The target was a DUF1573 domain-containing protein from Cytophagales.

Target sequence: MKKLILIFAMAFTAFAVQAQNETEKATTEKEEVKGPVITFDETEKDFGEITQGTKVEHTFKFTNTGTEVLRISNVAATCGCTVPKWPKEPVAPGKTGEIKVSFNSAGKMGKQRSVVRIYSNASEPIEKVTLISNVTKSGK

Starting antibody Fv, numbered sequentially along each chain: VH: QVQLVQSGAEVKKPGASVKVSCKASGYTFTKYSINWVRQAPGQGLEWMGEINPKSGNAYYDEKFQGRVTMTRDTSISTAYMELSRLRSDDTAVYYCARPQSPNFFDLAYWGQGTTVTVSS VL: DIQMTQSPSFLSASVGDRVTITCRASQSIFDWLAWYQQKPEKAPKRLIYKASTLQSGVPSRFSGSGSGTEFTLTISSLQPEDFATYYCQQGFNEPLTFGQGTKLEIK

Predicted starting complex, target first:
């Protein structure tokens, strides 16, 4: 009635629930956000000073912290950026994905800021990440 | 509710600096950019720049590059804009503003404004 | 930089009139356009975002339309409290830029 069998049933549920309690508290907070949710580890990448003509790239990692399957329908970038790789397959709740972005500094000078927009069925349907650099010529 | 409260009016002489504060409340300060917009008397709105409060990274309009510094103190949910080498044409109302979501540039929430007067 | 041009700069109209304010972008901004109302000595108030989405609490007589480079704010039946200056703003890319404003006077 109270002791080991109930404690073991509660302990198995509590071990899964203890690890899951901390995960459930995070999951409970995520469960308040209905639908798919994109949560990036970082939303900005600063390459610092780069020499004109350099091509730089970065991978933005995200987790679907929502309660439903995430489908990315498009990823679009402003001038000078390309998005060679993004998840074409659905991303289940709790699973991760990557957005790989490159920036070509040819023909650019000075401070650059490039916006990449991620379109999806998420509760926030348009997400944004940013690439930052300062493009200089060698010897300037 | 989301609220942005700015420091009081300032009178400065040419060549001085001014630092305007913007205290945020009602939301997680580090999740949204703080933008600074100014408006000279009888003139339109002019975006000056933004700061990401999580990273502290700022991005400025070229017009202000070299004279403006945007900072924040996350422990008190406060953003700052400092403008140096003031000129009479820097006389304006300075606003802080926040987008509706981290993904938008549209400015949904505005501070009350801080009047800065630069006179000799 | 993306330049935003509003027209007209001044508009005088009577209560009940339908008024239209136009905003043009120097390049496509898709639907990343917001409209603001500013009354004297007050901060701007966002009316519309994403070109046509009405901000909650804004009267339904306000509407926005357009995409690409040309956008319109319409007030279907002008009210006395609509006396203000109106600004468009592109949110496509930084630096963020505003139209020069349209001052609406009530006859």
């Amino acid at each position: 009635m109270k002791k080991l069998i109930l404690i073991f049933a509660m302990a198995f549920t509590a071990f899964a629930v203890q690890a899951q309690n901390e995960t459930e508290k995070a999951t409970t907070e995520k469960e308040e956000v209905k639908g798919p949710v994109i949560t990036f580890d970082e939303t900005e990448k600063d390459f610092g000073e780069i020499t004109q003509g350099t091509k730089v790239e970065h991978t933005f990692k995200f987790t679907n912290t929502g309660t439903e399957v995430l489908r990315i329908s498009n990823v679009a970038a402003t001038c000078g950026c390309t998005v060679p790789k993004w998840p074409k397959e659905p991303v289940a709740p709790g699973k991760t994905g990557e957005i790989k972005v490159s920036f070509n500094s040819a023909g650019k000078m000075g401070k650059q800021r490039s916006v990449v927009r991620i379109y999806s069925n998420a509760s926030e349907p348009i997400e944004k990440v940013t690439l930052i650099s300062n493009v200089t010529k060698s010897g300037k | 509710q989301v609220q942005l409260v700015q420091s009081g009016a300032e009178v400065k002489k040419p060549g001085a600096s001014v630092k305007v504060s913007c205290k945020a409340s009602g939301y997680t300060f580090t999740k949204y950019s703080i933008n600074w917009v100014r408006q000279a008397p009888g003139q339109g709105l002019e975006w000056m720049g933004e700061i990401n409060p999580k990273s502290g990274n700022a991005y400025y309009d070229e017009k202000f590059q070299g004279r403006v510094t945007m900072t924040r103190d996350t422990s008190i949910s406060t953003a700052y804009m400092e403008l140096s080498r003031l000129r009479s044409d820097d006389t304006a109302v300075y606003y802080c503003a926040r987008p509706q979501s981290p993904n938008f540039f549209d400015l949904a929430y505005w501070g009350q404004g801080t009047t800065v007067t630069v006179s000799s | 930089d993306i330049q935003m041009t509003q027209s007209p700069s001044f508009l005088s109209a009577s209560v009940g009139d339908r008024v239209t304010i136009t905003c043009r972008a120097s390049q496509s901004i898709f639907d990343w356009l917001a409209w603001y109302q500013q009354k004297p000595e007050k901060a701007p108030k966002r009316l519309i975002y994403k070109a046509s989405t009405l901000q909650s609490g804004v009267p339904s007589r306000f509407s926005g339309s357009g995409s690409g480079t040309e956008f319109t704010l319409t007030i279907s039946s002008l009210q006395p409290e609509d006396f203000a200056t109106y600004y468009c703003q592109q949110g496509f890319n930084e630096p963020l830029t505003f139209g020069q404003g349209t001052k609406l006077e009530i006859k």

All structures and binding effects described here were computed, and none was measured.

Trial 1 changed light-chain Trp32 to Glu, in CDR-L1. Set against the starting design, which served as the first reference, the variant was a weaker predicted binder. The mutation replaced a large aromatic side chain with a smaller, negatively charged one. Neither design could be placed reliably on the target, so no contact explained the loss.

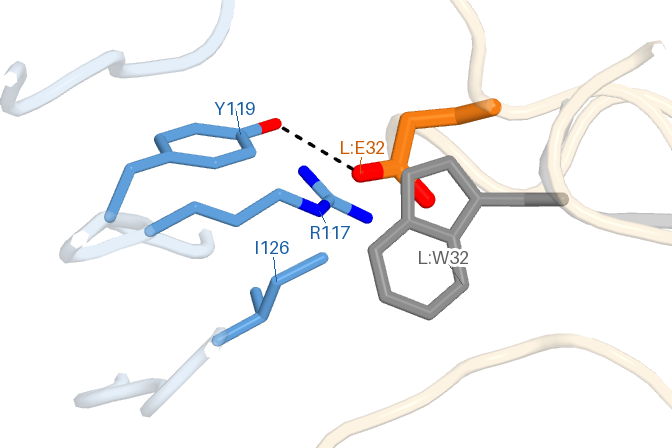
Light-chain Trp32 to Glu, with the old side chain in gray, the new one in orange, and target Arg117, Tyr119 and Ile126 in blue. In every panel, a dashed line is a polar contact in that particular model; the text goes by what most predictions agree on, which may be fewer bonds.

Trial 2 changed heavy-chain Pro102 to Leu, in CDR-H3. All told, this variant was predicted to bind more weakly than the reference. Proline restricts the backbone, so leucine may have loosened the loop, but the binding geometry was uncertain both before and after the mutation.

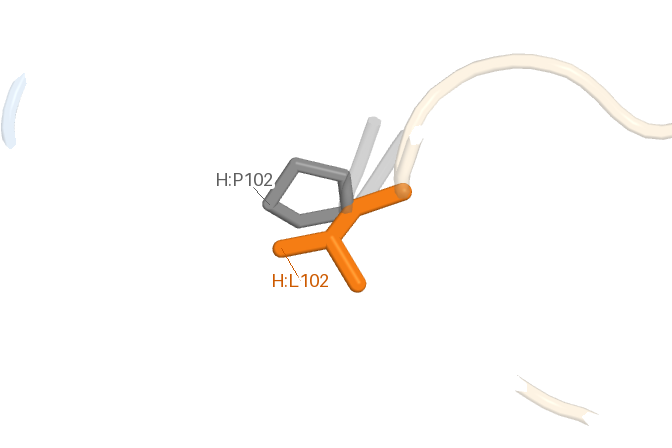
Heavy-chain Pro102 to Leu, with no target residue near enough to be drawn.

Trial 3 combined heavy-chain Glu50 to Trp in CDR-H2, light-chain Trp32 to Ser in CDR-L1 and light-chain Glu94 to Trp in CDR-L3. The predicted change in binding was a decrease. Two acids became bulky aromatics, while an existing aromatic became small and polar. There was still no dependable model of the complex, and the loss could not be assigned to any one mutation. The starting design remained the reference.

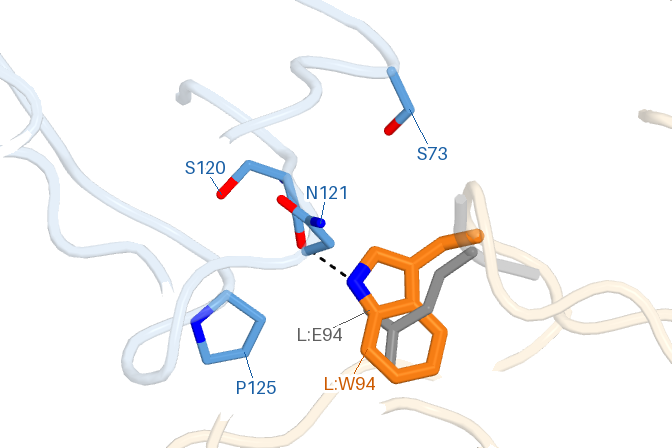
Light-chain Glu94 to Trp, with the earlier binder overlaid on the variant's pose, beside target Ser73, Ser120, Asn121 and Pro125.

Trial 4 changed light-chain Phe92 to Trp, in CDR-L3. Compared with the reference, the variant was a far stronger predicted binder, and it settled into a well-defined position on the target. Light-chain Trp92 lay against target Thr78 and Arg117, and its backbone formed a hydrogen bond to that arginine. Tryptophan offers a broader ring surface than phenylalanine and suits arginine's flat, charged end. Either residue could supply the backbone bond, so better packing was the likelier source of the gain. This variant became the reference.

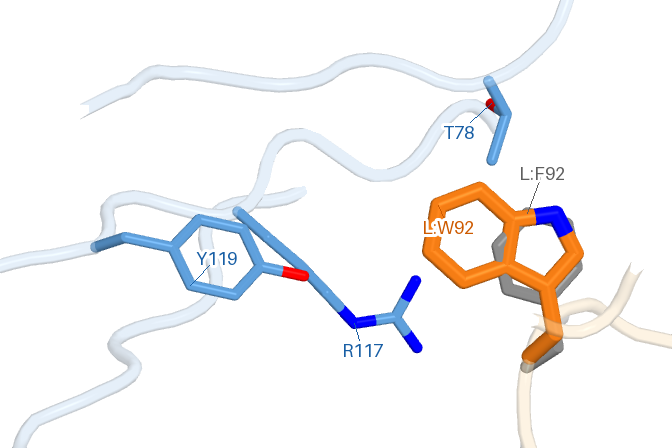
Light-chain Phe92 to Trp, shown with target Thr78, Arg117 and Tyr119.

Trial 5 paired light-chain Trp32 to Phe in CDR-L1 with light-chain Asn93 to Asp in CDR-L3. Overall, the variant was predicted to bind more strongly. Light-chain Trp32 had rested against target Arg117 and Ile126, and the smaller phenylalanine kept only the arginine contact. Light-chain Asn93 had packed against target Thr78, whereas aspartate only grazed target Thr78 and Val115.

Elsewhere, heavy-chain Ser55 and Asn57 gained hydrogen bonds to target Glu44, with Asn57 also packing against it, while heavy-chain Asn103 lost its packing against target Lys128. The benefit may have come from a small shift in how the Fv sat, though the two mutations could not be judged separately. Both were carried forward.

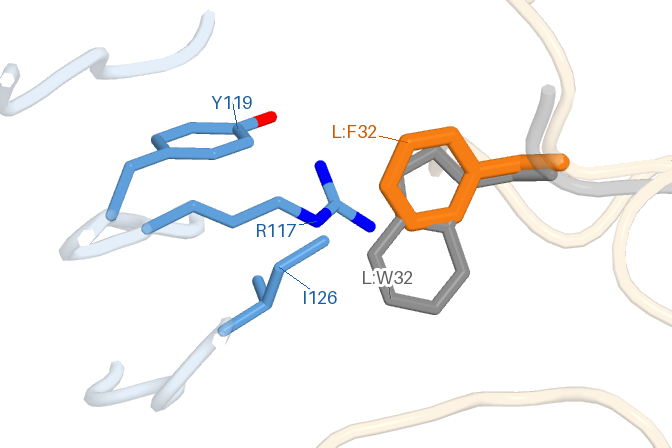
Light-chain Trp32 to Phe, shown with target Arg117, Tyr119 and Ile126.

Trial 6 introduced heavy-chain Pro102 to Tyr and Phe104 to Asn in CDR-H3, along with light-chain Trp92 to His in CDR-L3. The computed effect on binding was a large decrease. In the reference, heavy-chain Pro102 had brushed target Lys128, heavy-chain Phe104 had packed against target Ile126, and light-chain Trp92 had held target Arg117 through packing and its backbone hydrogen bond. The variant could no longer be positioned with confidence. Shrinking two aromatic contact residues plausibly contributed, but the share of each mutation was unknown, and none was kept.

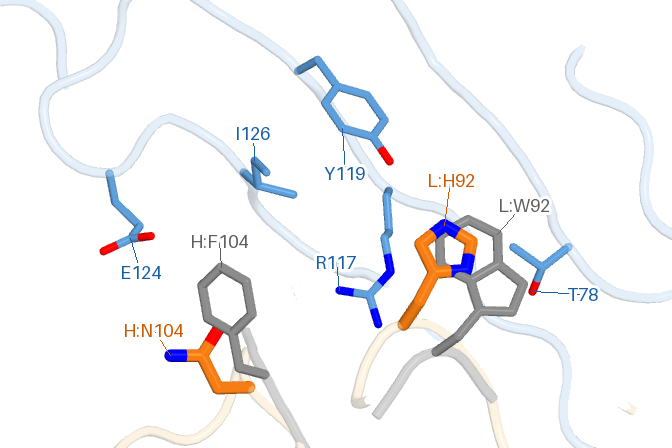
Light-chain Trp92 to His and heavy-chain Phe104 to Asn, shown with target Thr78, Arg117, Tyr119, Glu124 and Ile126.

Trial 7 changed heavy-chain Phe104 to Glu on its own. Next to the reference, this variant was a far weaker predicted binder. The packing against target Ile126 disappeared, and the new carboxylate sat close to the like charge of target Glu124. Heavy-chain Asn57 also stopped packing against target Glu44. The mutation appeared to have traded a hydrophobic contact for repulsion, and the reference kept its phenylalanine.

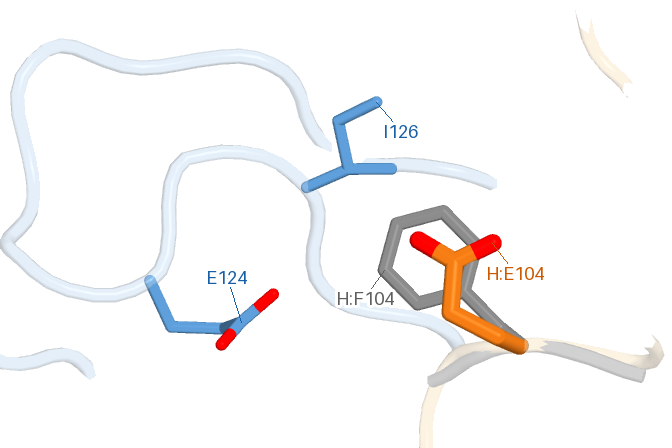
Heavy-chain Phe104 to Glu, shown with target Glu124 and Ile126.

Trial 8 changed light-chain Glu94 to Thr, in CDR-L3. All told, the variant was expected to bind much more weakly. The glutamate had packed against target Arg113 and formed a salt bridge with it, while the short, neutral threonine scarcely reached it. Depriving that arginine of an acidic partner, with nothing to replace it, was the likely cost. The reference was unchanged.

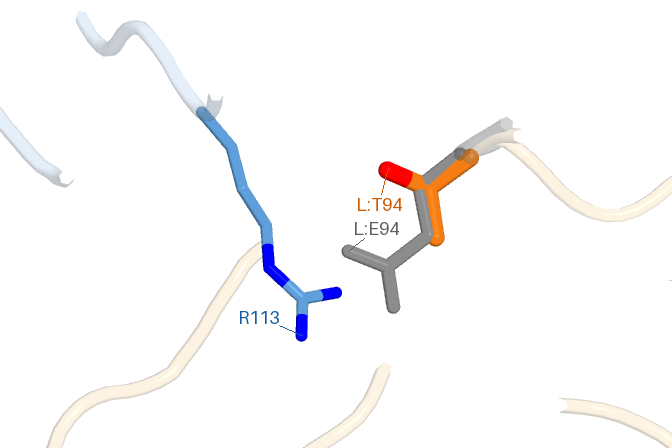
Light-chain Glu94 to Thr, shown with target Arg113.

Trial 9 combined heavy-chain Ser33 to Asp in CDR-H1, heavy-chain Phe105 to Met in CDR-H3 and light-chain Glu94 to Thr in CDR-L3. The predicted change in binding was an increase. Heavy-chain Ser33 had made no consistent contact, but aspartate there formed a salt bridge with target Arg113. Light-chain position 94 lost its own salt bridge to that arginine, although the threonine packed against it, as heavy-chain Glu50 now did too. Heavy-chain Phe105 had lain against target Val115 and Lys128, whereas methionine made only glancing contact with those residues and with target Arg113 and Arg117.

The threonine mutation that had been costly alone was thus tolerated in this company. A reasonable inference was that heavy-chain Asp33 took over the charge pairing from light-chain Glu94, though no variant isolated the aspartate or the methionine. All three mutations entered the reference.

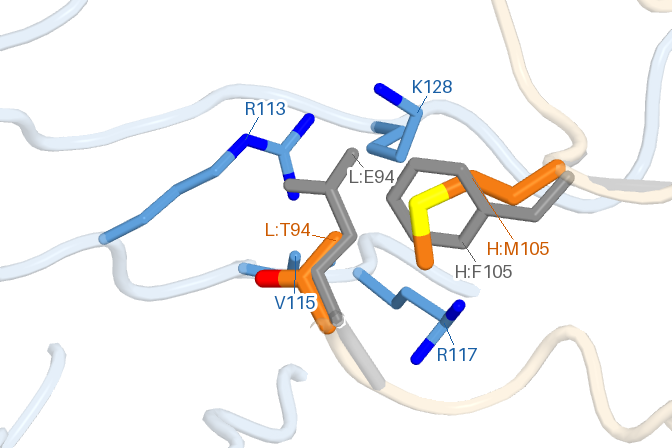
Heavy-chain Phe105 to Met and light-chain Glu94 to Thr, shown with target Arg113, Val115, Arg117 and Lys128.

Trial 10 changed heavy-chain Glu50 to Tyr, in CDR-H2. Set against the new reference, the variant was a far weaker predicted binder. The glutamate had both packed against target Arg113 and formed a salt bridge with it. With tyrosine, no reliable arrangement of the complex emerged. The lost charge, the added bulk or both could have been responsible, and the glutamate stayed.

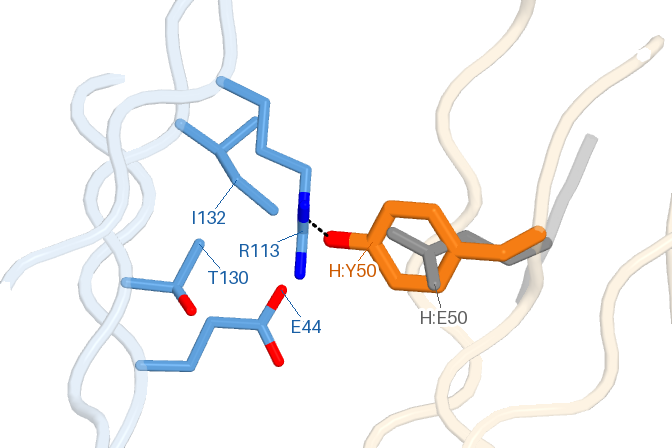
Heavy-chain Glu50 to Tyr, shown with target Glu44, Arg113, Thr130 and Ile132.

Trial 11 brought together heavy-chain Met105 to Tyr in CDR-H3 with light-chain Trp92 to Gln and Thr94 to Trp in CDR-L3. Taken as a whole, the variant was predicted to bind far more weakly, and its placement on the target became uncertain. Heavy-chain Met105 had touched the target only lightly, but light-chain Trp92 had engaged target Thr78 and Arg117, and light-chain Thr94 had sat against target Arg113. Removing the ring at light-chain position 92 and crowding position 94 were both plausible causes that this trial could not separate. The mutations were dropped.

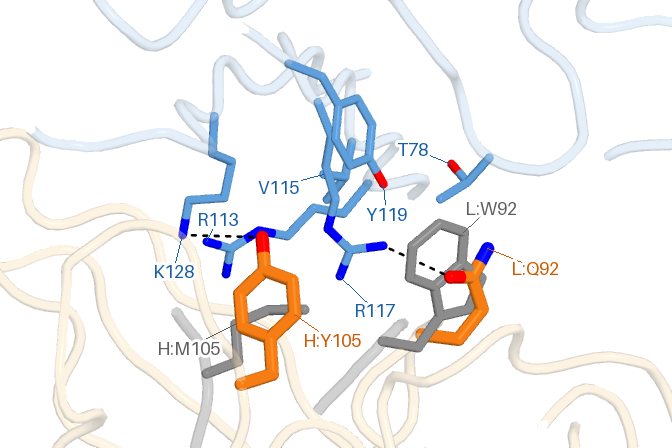
Heavy-chain Met105 to Tyr and light-chain Trp92 to Gln, shown with target Thr78, Arg113, Val115, Arg117, Tyr119 and Lys128.

Trial 12 changed heavy-chain Ala58 to Pro, in CDR-H2. Predicted binding showed essentially no change. Alanine and proline each only skimmed target Lys111, which suggested that this position contributed little and could accommodate a more rigid backbone. The reference retained alanine.

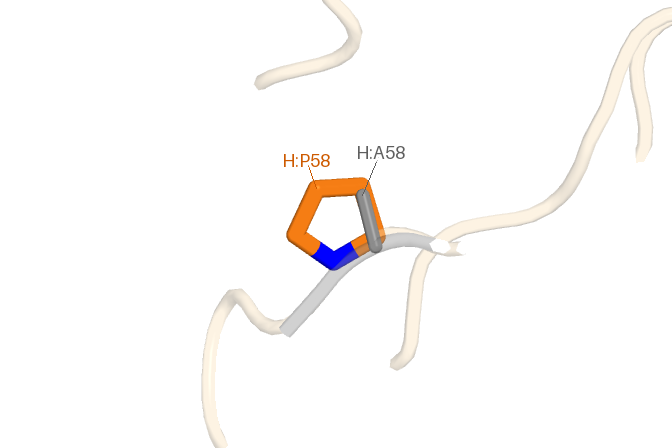
Heavy-chain Ala58 to Pro, with no target residue close enough to appear.

Trial 13 paired heavy-chain Asn57 to Asp in CDR-H2 with heavy-chain Ser101 to Arg in CDR-H3. Relative to the reference, the variant was a much weaker predicted binder. Heavy-chain Asn57 had formed hydrogen bonds with target Glu44 and Asp46, while heavy-chain Ser101 had no lasting contact. The variant gave no trustworthy binding geometry. Aspartate lacks the hydrogen-bond donor of asparagine and would put a negative charge beside two target acids, which could explain the loss, but an effect of the bulky arginine could not be excluded. Neither mutation was kept.

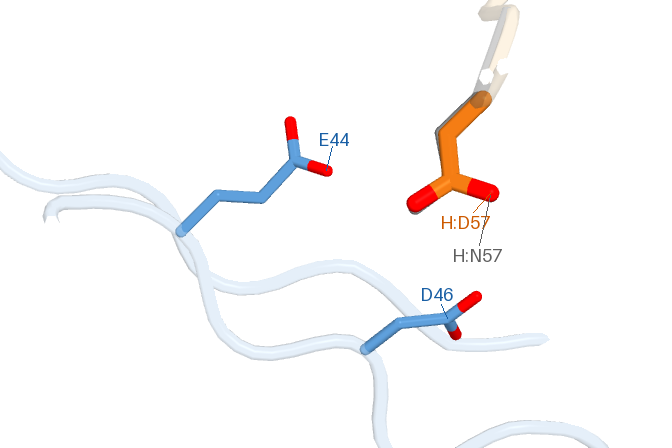
Heavy-chain Asn57 to Asp, with the variant overlaid on the earlier design's pose, beside target Glu44 and Asp46.

Trial 14 changed heavy-chain Ser101 to Ala. On balance, the variant was predicted to bind more weakly. Neither side chain made steady contact with the target, but other residues rearranged. Heavy-chain Asn103 lost its hydrogen bond to the backbone of target Lys128 and gained packing and a hydrogen bond with target Glu124. Heavy-chain Met105 came to rest against target Lys128, and heavy-chain Glu50 lost its packing against target Arg113. The serine may therefore have helped indirectly, by shaping CDR-H3, and it was retained.

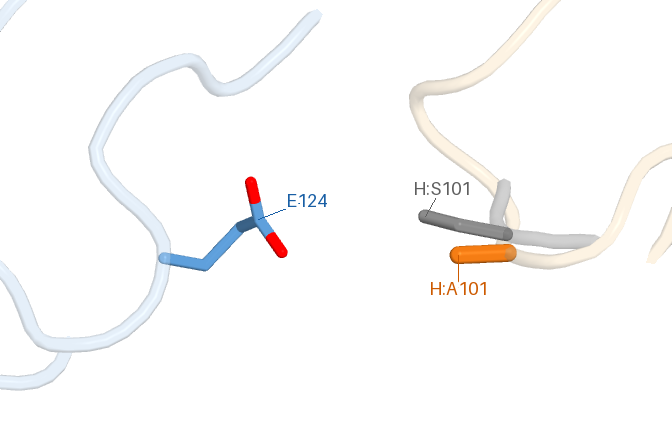
Heavy-chain Ser101 to Ala, shown with target Glu124.

The best design overall was the one from trial 9. It carried heavy-chain Ser33 to Asp and Phe105 to Met, and light-chain Trp32 to Phe, Phe92 to Trp, Asn93 to Asp and Glu94 to Thr. It was predicted to bind far more strongly than the starting design, with a confidently modelled interface.

Final sequence: VH: QVQLVQSGAEVKKPGASVKVSCKASGYTFTKYDINWVRQAPGQGLEWMGEINPKSGNAYYDEKFQGRVTMTRDTSISTAYMELSRLRSDDTAVYYCARPQSPNFMDLAYWGQGTTVTVSS VL: DIQMTQSPSFLSASVGDRVTITCRASQSIFDFLAWYQQKPEKAPKRLIYKASTLQSGVPSRFSGSGSGTEFTLTISSLQPEDFATYYCQQGWDTPLTFGQGTKLEIK

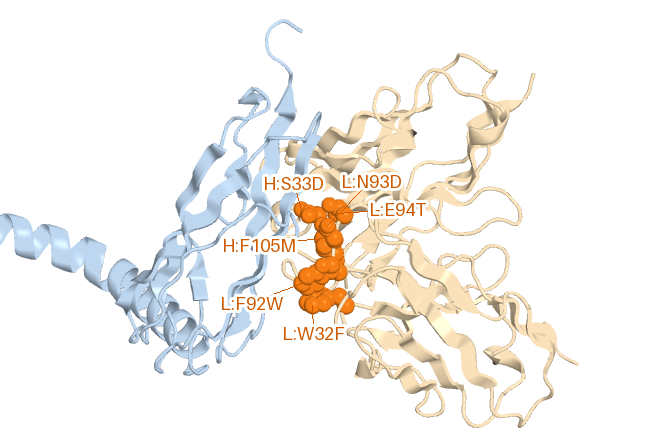
The whole final complex, with the target in pale blue, the binder in pale orange and the side chains that differ from the start as orange spheres.

Against this target, the predictions favored acidic partners for target Arg113 and aromatic partners for target Arg117. Heavy-chain Asp33 and Glu50 supplied the acids, with heavy-chain Tyr59 and light-chain Thr94 packing against the same arginine. Light-chain Phe32 and Trp92 supplied the rings, supported by backbone hydrogen bonds from light-chain Gly91 and Trp92. That tryptophan, which also met target Thr78 alongside light-chain Asp93, was the only mutation shown to improve predicted binding by itself.

At target Glu44, the favored design presented the neutral hydrogen-bond donors of heavy-chain Asn52, Ser55 and Asn57, the last also reaching target Asp46. In CDR-H3, heavy-chain Asn103 lay along target Ile126 to Lys128, and the predictions preferred serine to alanine at heavy-chain position 101 and a hydrophobic ring at position 104. They disfavored placing an acid near target Glu124 or removing an acid from beside target Arg113 without a replacement. On the less certain evidence of combined mutations, they also disfavored an acid at heavy-chain position 57, a smaller polar residue at light-chain position 92 and tryptophan at light-chain position 94.